# Nanobody substitutions against a bacterial SCP2 domain-containing protein

The target, a bacterial SCP2 domain-containing protein: MTAVFPSDEWLKGLEEKLNSDRKYAEIAKDWEGDLVFVIEPEGNLKEQLTFYLDLWHGSCRKVEYKPSLKSYPNPTFILTASYDNITEILSGKMNPMTAMMTSKLKVKGSLGYMMRNVPTVLDFVRVAQEATEEIL

The starting nanobody binder, numbered sequentially along its chain: EVQLVESGGGLVQPGGSLTLSCAASGFTVSDMFMAWYRQAPGKKRELVAGINIAGDTGYMDSVKGRFTISRDNAKNSVYLQMNSLRAEDTAVYYCAAYDGRTPKSKEYWGQGTLVTVSS

The predicted pose of the binder on its target:
């Protein structure tokens, strides 16, 4: 159920939680867009890490840890941040909307869609926090 | 048709102030996420300040406390008040509008206005 971030187990656990969380299902019911996360090396992360989530209408249809990005040439969003910035978001020390507005979380894709869907973004992060046992 | 027209750029001494204006037409500024970006010579364009539909504001760390973004719905305009200007604030400043109703919604950009901070 929970796992150490970052790991394939963590990403699979996040998929399970997103698909069983009734609050997320309602809040995110209109969300349309897959995500590629690009985490730049910093601190305890020594190499760039990527992962993929296909978020659609309150469900997560697919995840992939360390995908070939050629498999996903046109994701709706590419979200780029340093490892330390990601861990601050995941630990609740940094609000993800503030991170986007200060370029600590860089968005390729419609920033306006993110800013219209604040409750969905915050609830996705809540579920990610609940999937996390420990951050390396 | 959507248009954004920036004005108010110019030459100013360090410590000085400028107000940038962004006049919008073809849409209502309160219906979009409005932002100011800047691009210094040889650097990537960066987000400086933004104001969302609800009126919440955000700022890059280096301008927080010196710059204020505001919105005047009656004039359909967005402003950037820049105080305590520094040489590193020299850049072309761009107004941007993000229609976020769908993930493929358009984004719009102005032509930019040059701000030079020099002794």
């Amino acid at each position: 159920m929970t796992a150490v971030f970052p790991s394939d187990e963590w990403l699979k656990g996040l998929e399970e939680k997103l698909n069983s969380d009734r609050k997320y299902a309602e809040i995110a019911k209109d969300w349309e867009g897959d995500l590629v996360f690009v985490i730049e090396p910093e601190g305890n992360l020594k190499e760039q890490l990527t992962f993929y989530l296909d978020l659609w209408h309150g469900s997560c249809r697919k995840v992939e840890y360390k995908p070939s990005l050629k498999s996903y040439p046109n994701p709706t969003f590419i979200l780029t941040a340093s490892y330390d910035n990601i861990t601050e978001i995941l630990s609740g020390k940094m609000n993800p909307m503030t991170a986007m507005m200060t370029s600590k979380l860089k968005v390729k894709g419609s920033l306006g869609y993110m800013m219209r869907n604040v409750p969905t973004v915050l609830d996705f992060v809540r579920v990610a926090q609940e999937a996390t046992e420990e951050i390396l | 048709e959507v248009q954004l027209v920036e004005s108010g750029g110019g030459l100013v001494q360090p410590g000085g102030s400028l107000t940038l204006s962004c006049a919008a037409s073809g849409f209502t500024v309160s219906d979009m996420f409005m932002a100011w970006y800047r691009q210094a010579p040889g650097k990537k364009r960066e987000l400086v300040a933004g104001i969302n539909i609800a009126g919440d504001t955000g700022y890059m760390d280096s301008v927080k406390g010196r710059f204020t973004i505001s919105r005047d719905n009656a004039k359909n305009s967005v402003y950037l008040q820049m105080n305590s200007l520094r040489a590193e604030d020299t850049a072309v400043y761009y107004c941007a509008a993000y229609d976020g109703r769908t993930p493929k919604s358009k984004e719009y950009w102005g032509q930019g206005t040059l701000v030079t901070v020099s002794s």

All structures and outcomes described here are computed predictions rather than laboratory measurements.

## Step 1: S105P

Binder S105, in CDR3, only grazes target S110. Replacing it with proline is predicted to leave binding about the same, so the starting sequence remains the working design. Proline rests against target G109 and S110 while binder Y98 loses target G112, and these changes may offset each other.

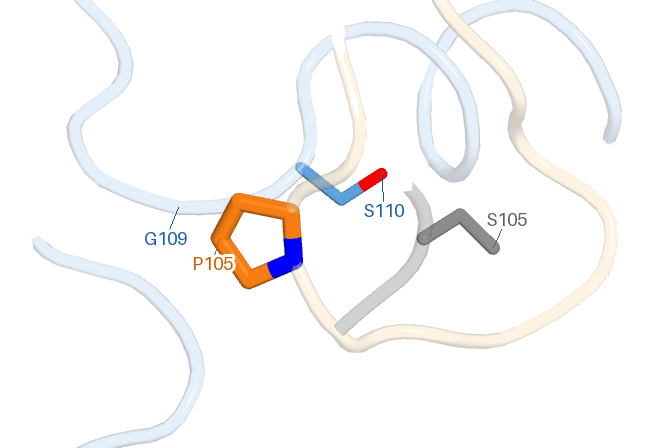
S105P beside target G109 and S110, with the old binder overlaid on the new pose (old side chain gray, new one orange, target residues blue). Only one of the repeated predictions is pictured each time, with dashes for its possible hydrogen bonds; some don't hold up in repeat predictions, and the text doesn't count them.

## Step 2: R101W

Binder R101, in CDR3, lies against target R116 although both are positively charged. Tryptophan here is computed to be strongly unfavorable, and arginine stays. The variant cannot be placed reliably on the target, so its contacts offer no explanation.

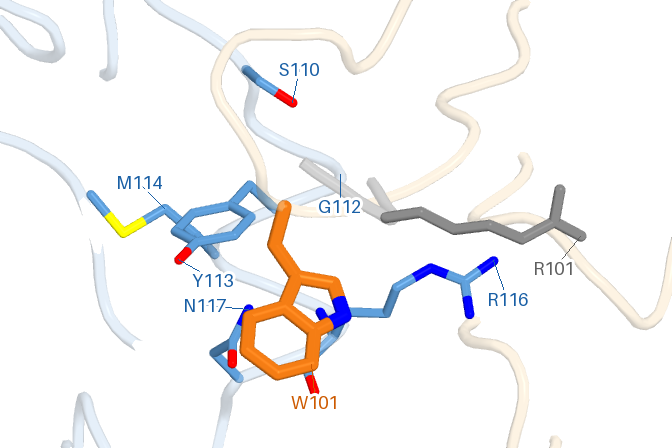
R101W overlaid on the earlier design's pose, near target G112, Y113, R116 and N117.

## Step 3: D56M

Binder D56, in CDR2, has no consistent contact with the target. The predicted effect of methionine is positive, and D56M enters the working design. M56 only brushes target M101, while binder D99 gains a salt bridge to target R116. With so little direct contact, the benefit may come from removing a charge near a hydrophobic surface.

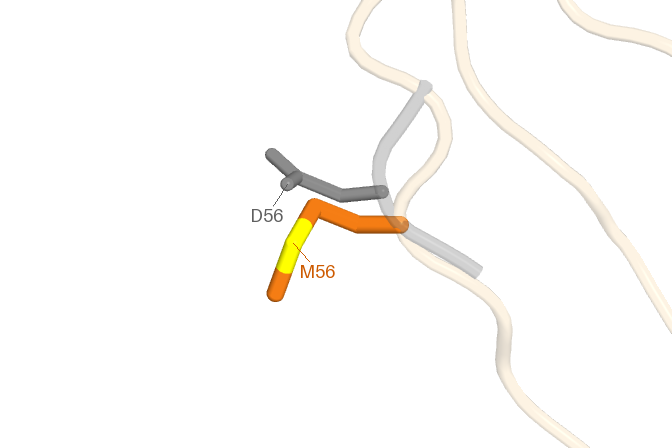
D56M, with no target residue close enough to be drawn.

## Step 4: S105P

With M56 in place, binder S105 makes no stable target contact. Proline is computed to be roughly neutral and is not retained. It again meets target G109 and S110 as binder Y98 loses target G112. Binder G100 gains a backbone hydrogen bond to target R116, while binder D99 loses both its backbone hydrogen bond and its salt bridge to that residue. The exchange appears to be about even.

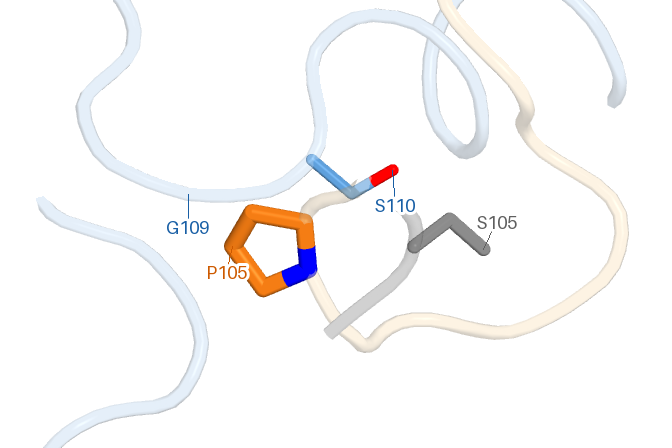
S105P with target G109 and S110, the old binder superimposed on the new pose.

## Step 5: A54Y

Binder A54, in CDR2, lacks a steady partner on the target. Tyrosine is predicted to improve binding, and A54Y is carried forward. Y54 hydrogen-bonds to the backbone of target R116 and lies against target R116, V118 and P119. Binder M56 now reaches target V118, although binder Y98 loses target L111. The ring probably helps by covering helical surface that alanine is too short to reach.

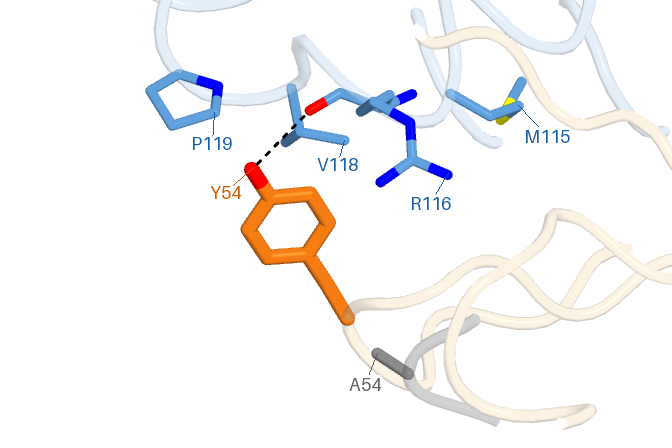
A54Y among target M115, R116, V118 and P119.

## Step 6: S105P

In the working design carrying Y54 and M56, binder S105 still has no lasting target contact. Proline makes no appreciable predicted difference, so serine stays. Its contacts with target G109 and S110 return, binder N52 meets target M101, and binder Y98 regains target L111. These gains may be cancelled as binder D99 loses its salt bridge to target R116 and binder P103 leaves target T76.

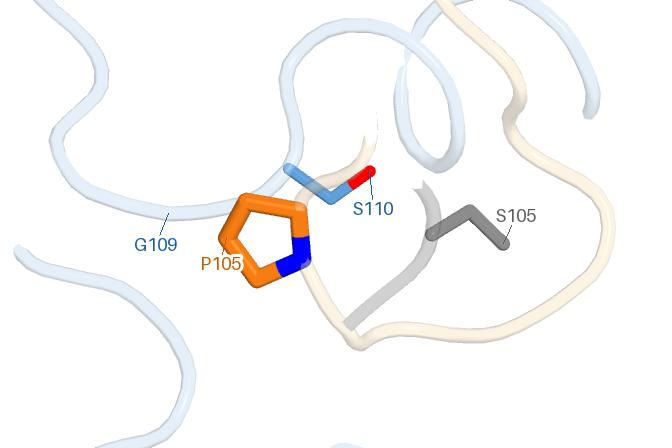
S105P next to target G109 and S110, with the old binder placed on the new pose.

## Step 7: F33A

Binder F33, in CDR1, sits against the hydrophobic target residues M101, L111 and M115. Trimming it to alanine is predicted to impair binding severely, and F33 is kept. A33 holds only the contact with target M115. A methyl group probably leaves empty much of the space that the ring fills.

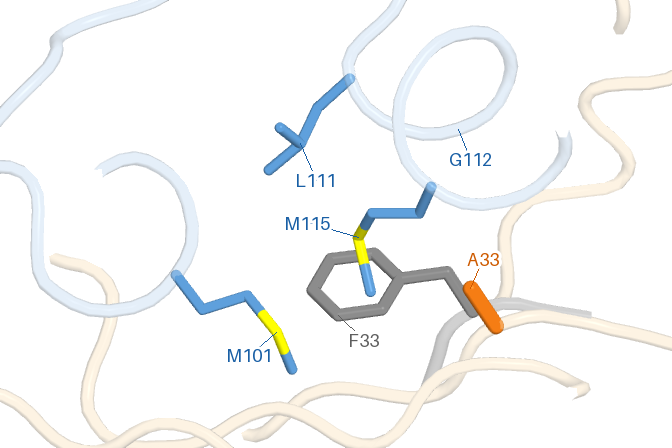
F33A with target M101, L111, G112 and M115.

## Step 8: Y98L

Binder Y98, in CDR3, currently contacts target G112. Leucine is computed to be favorable, and Y98L joins the working design. L98 touches target L111 as well as G112, suggesting that a compact aliphatic side chain fits this helix better. Shape may matter more than the added contact, since tyrosine also reaches target L111 in step 6 without a net gain.

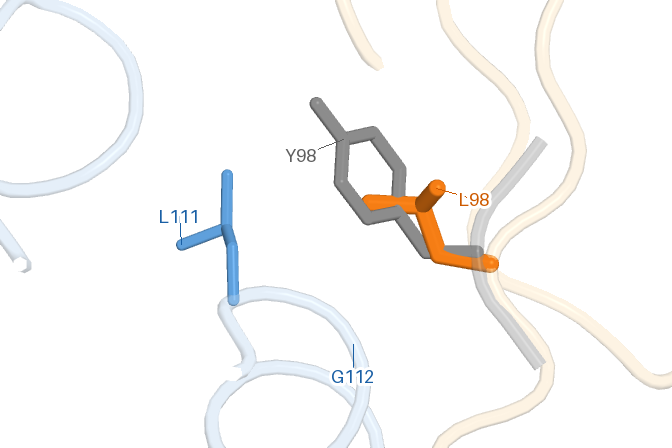
Y98L beside target L111 and G112.

## Step 9: F33W

This substitution enlarges binder F33, which rests on target M101, L111 and M115, to tryptophan. The predicted effect is negative, and the working design is unchanged. W33 keeps the same partners and binder N52 gains target M101, so the contacts do not explain the decline. The larger ring may fit less comfortably, though it fares better than alanine.

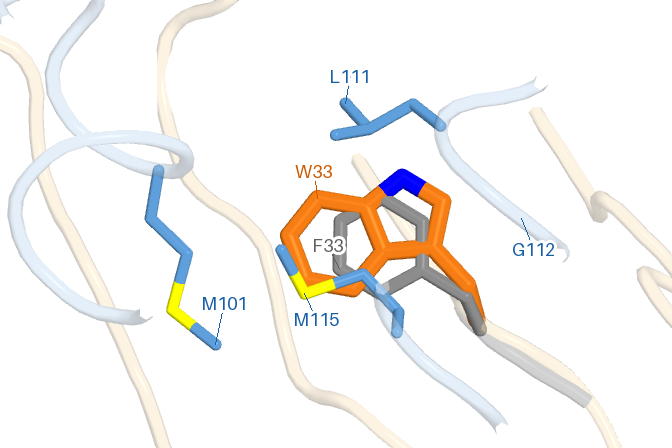
F33W among target M101, L111, G112 and M115.

## Step 10: G58Y

Binder G58, in CDR2, makes only glancing contact with target M101. Tyrosine is predicted to impair binding and is set aside. Y58 reaches target M97, M101 and M115, binder D61 meets target T102, and binder G100 gains a backbone hydrogen bond to target R116. However, binder F33, N52 and Y54 lose their packing against target L111, M115 and R116, respectively. The added bulk seems to displace more valuable contacts than it creates.

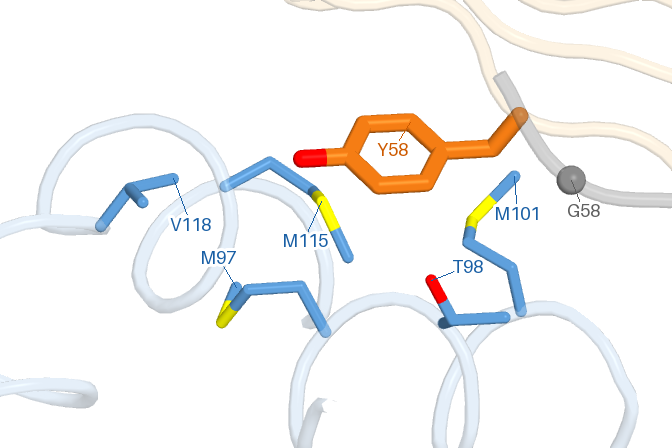
G58Y with target M97, T98, M101, M115 and V118.

## Step 11: M56E

Binder M56 now lies against target M97 and V118. Changing it to glutamate has a large negative predicted effect, so methionine remains. E56 merely skims target M97, M101 and V118. Both acidic residues tried here rank below methionine, probably because a carboxylate gives up water near this nonpolar patch and gets little in return.

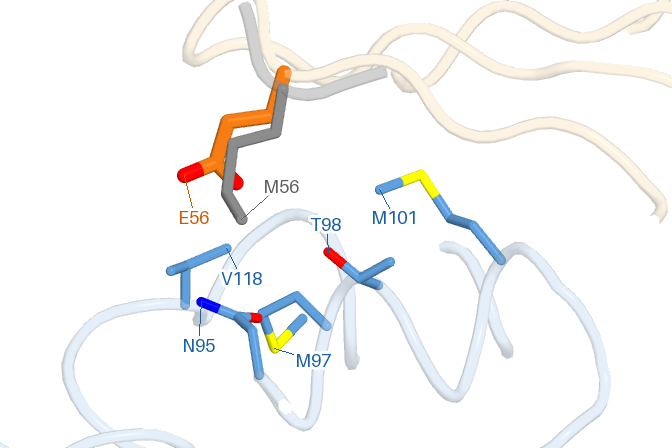
M56E near target M97, M101 and V118.

## Step 12: T102R

Binder T102, in CDR3, lightly touches target S110 and Y113. Arginine is computed to make little difference and is not adopted. It has only marginal contact with target E32, S110 and Y113, and binder P103 loses target T76. No salt bridge to target E32 appears, which may be why the added charge brings no benefit.

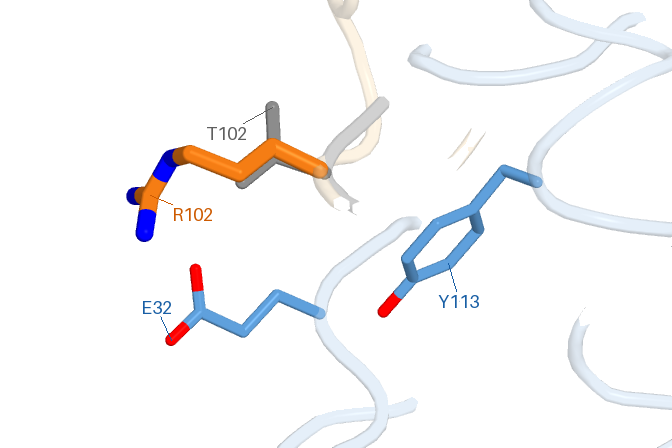
Binder T102R beside target E32 and Y113.

## Step 13: Y54W

Binder Y54 covers target R116, V118 and P119 and hydrogen-bonds to the R116 backbone. With tryptophan, predicted binding is essentially unchanged, and tyrosine stays. W54 preserves the hydrogen bond and the contacts with target V118 and P119, though not the packing against R116. Either aromatic side chain seems able to serve this site.

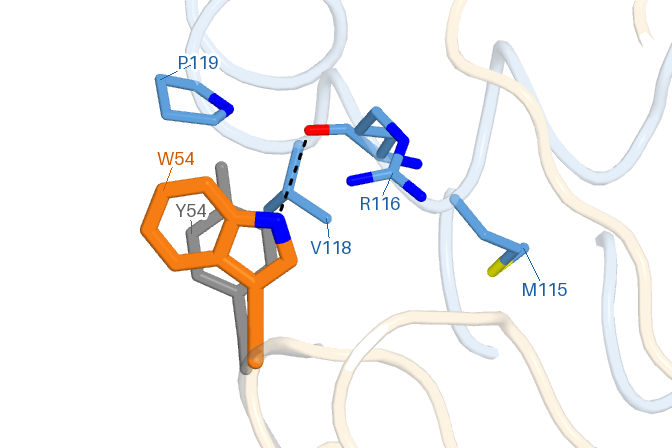
Y54W with target M115, R116, V118 and P119.

## Step 14: I53Y

Binder I53, in CDR2, leans on target R116. Tyrosine is computed to be highly unfavorable, so isoleucine is retained. Y53 contacts target M115 and R116 and hydrogen-bonds to the backbone of target G112, but binder Y54 loses its packing against target R116. The neighboring rings may crowd each other, although the contacts alone do not account for so large a drop.

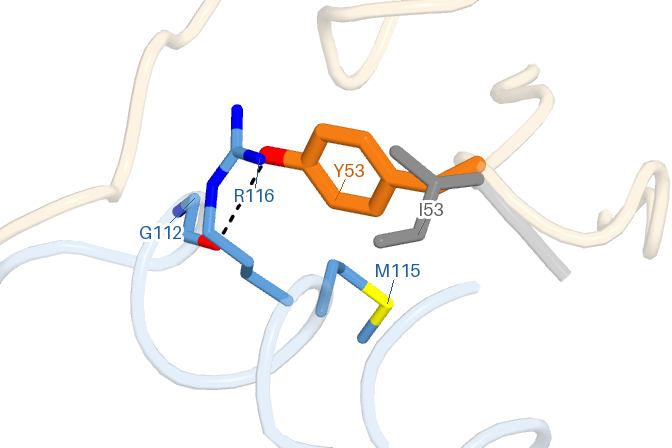
I53Y next to target G112, M115 and R116.

## Step 15: G58A

Binder G58, just within reach of target M101, gains a methyl group in this step. The predicted effect is negative, and glycine stays. A58 contacts target T98 and M101 with no evident loss elsewhere. Since both alanine and tyrosine are unfavorable, the position may need glycine's minimal size or backbone freedom.

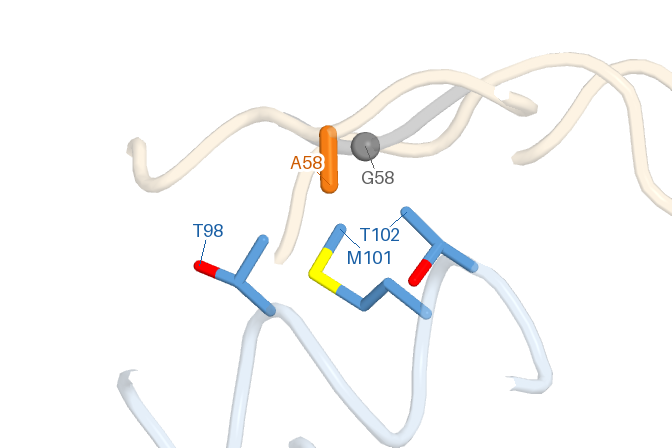
G58A beside target T98, M101 and T102.

## Step 16: D99E

Binder D99, in CDR3, forms a backbone hydrogen bond and a salt bridge with target R116. Lengthening it to glutamate has an approximately neutral predicted effect, and aspartate is kept. E99 retains the hydrogen bond but loses the salt bridge. Together with steps 4 and 6, this suggests that the bridge contributes little.

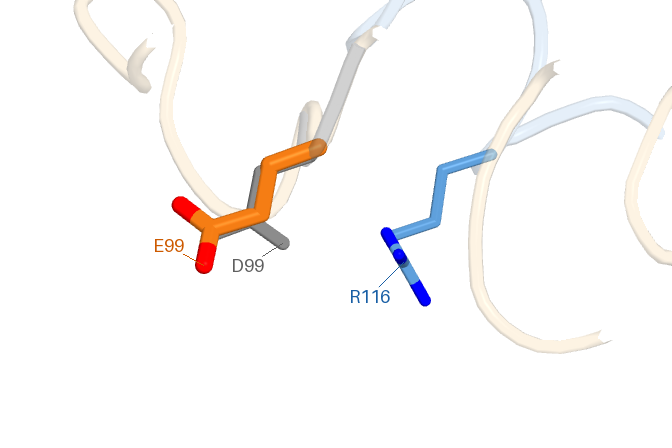
D99E with target R116.

## Step 17: F33I

Here isoleucine replaces binder F33, the partner of target M101, L111 and M115. The substitution is predicted to impair binding greatly and is not carried forward. I33 contacts target G112, M115 and R116 instead. Binder N52 loses target M115, and binder Y54 loses its hydrogen bond and packing with target R116. Hydrophobicity alone seems insufficient, and the phenyl ring's shape may also help to seat CDR2.

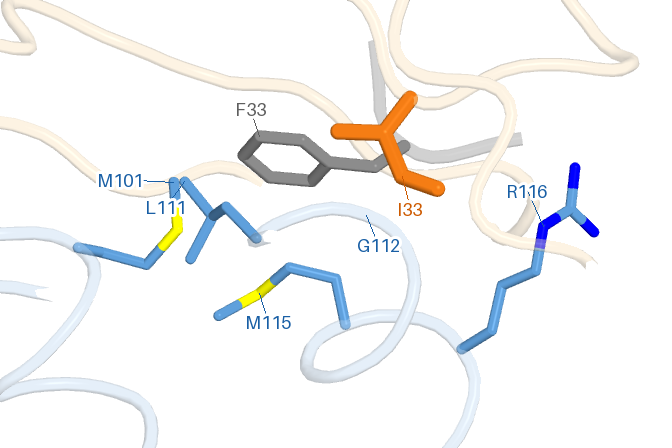
F33I among target M101, L111, G112, M115 and R116.

## What this target wants from a binder

The best design in the series carries A54Y+D56M+Y98L. It has a confidently modelled interface and is predicted to bind far better than the start.

Its sequence: EVQLVESGGGLVQPGGSLTLSCAASGFTVSDMFMAWYRQAPGKKRELVAGINIYGMTGYMDSVKGRFTISRDNAKNSVYLQMNSLRAEDTAVYYCAALDGRTPKSKEYWGQGTLVTVSS

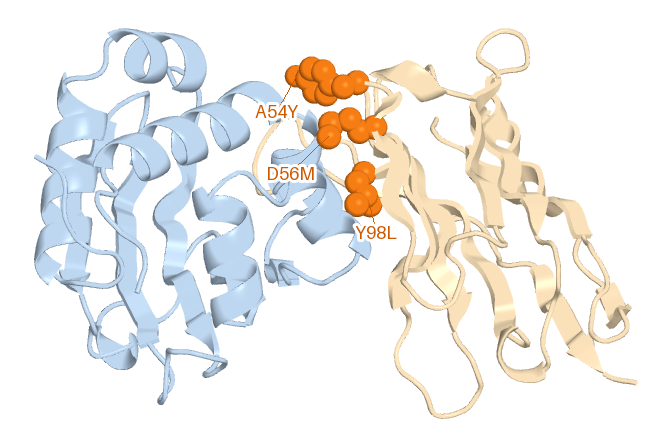
The whole final complex, with the target pale blue, the binder pale orange and the A54Y+D56M+Y98L side chains as orange spheres.

The predictions favor well-fitted hydrophobic side chains against the target's methionine-rich helical surface. Binder position 33 prefers phenylalanine against target M101, L111 and M115. Methionine suits binder position 56, beside target M97 and V118, and leucine suits position 98, beside target L111 and G112. Binder position 54 favors tyrosine or tryptophan, which cover target V118 and P119 while hydrogen-bonding to the R116 backbone.

Around target R116, the predictions support keeping binder I53 and R101, while binder D31 and D99 supply backbone hydrogen bonds. In the binder's framework, L47 contacts target M101 and D61 forms a salt bridge with target K104, though neither position is varied here.

On the binder, the predictions disfavor acidic residues at 56, adding a side chain at 58, large aromatics at 53 or 101, and changing the size or shape of F33. Substitutions at binder positions 99, 102 and 105 make little difference. Extra contacts alone do not ensure better predicted binding, especially when they disturb the packing already in place.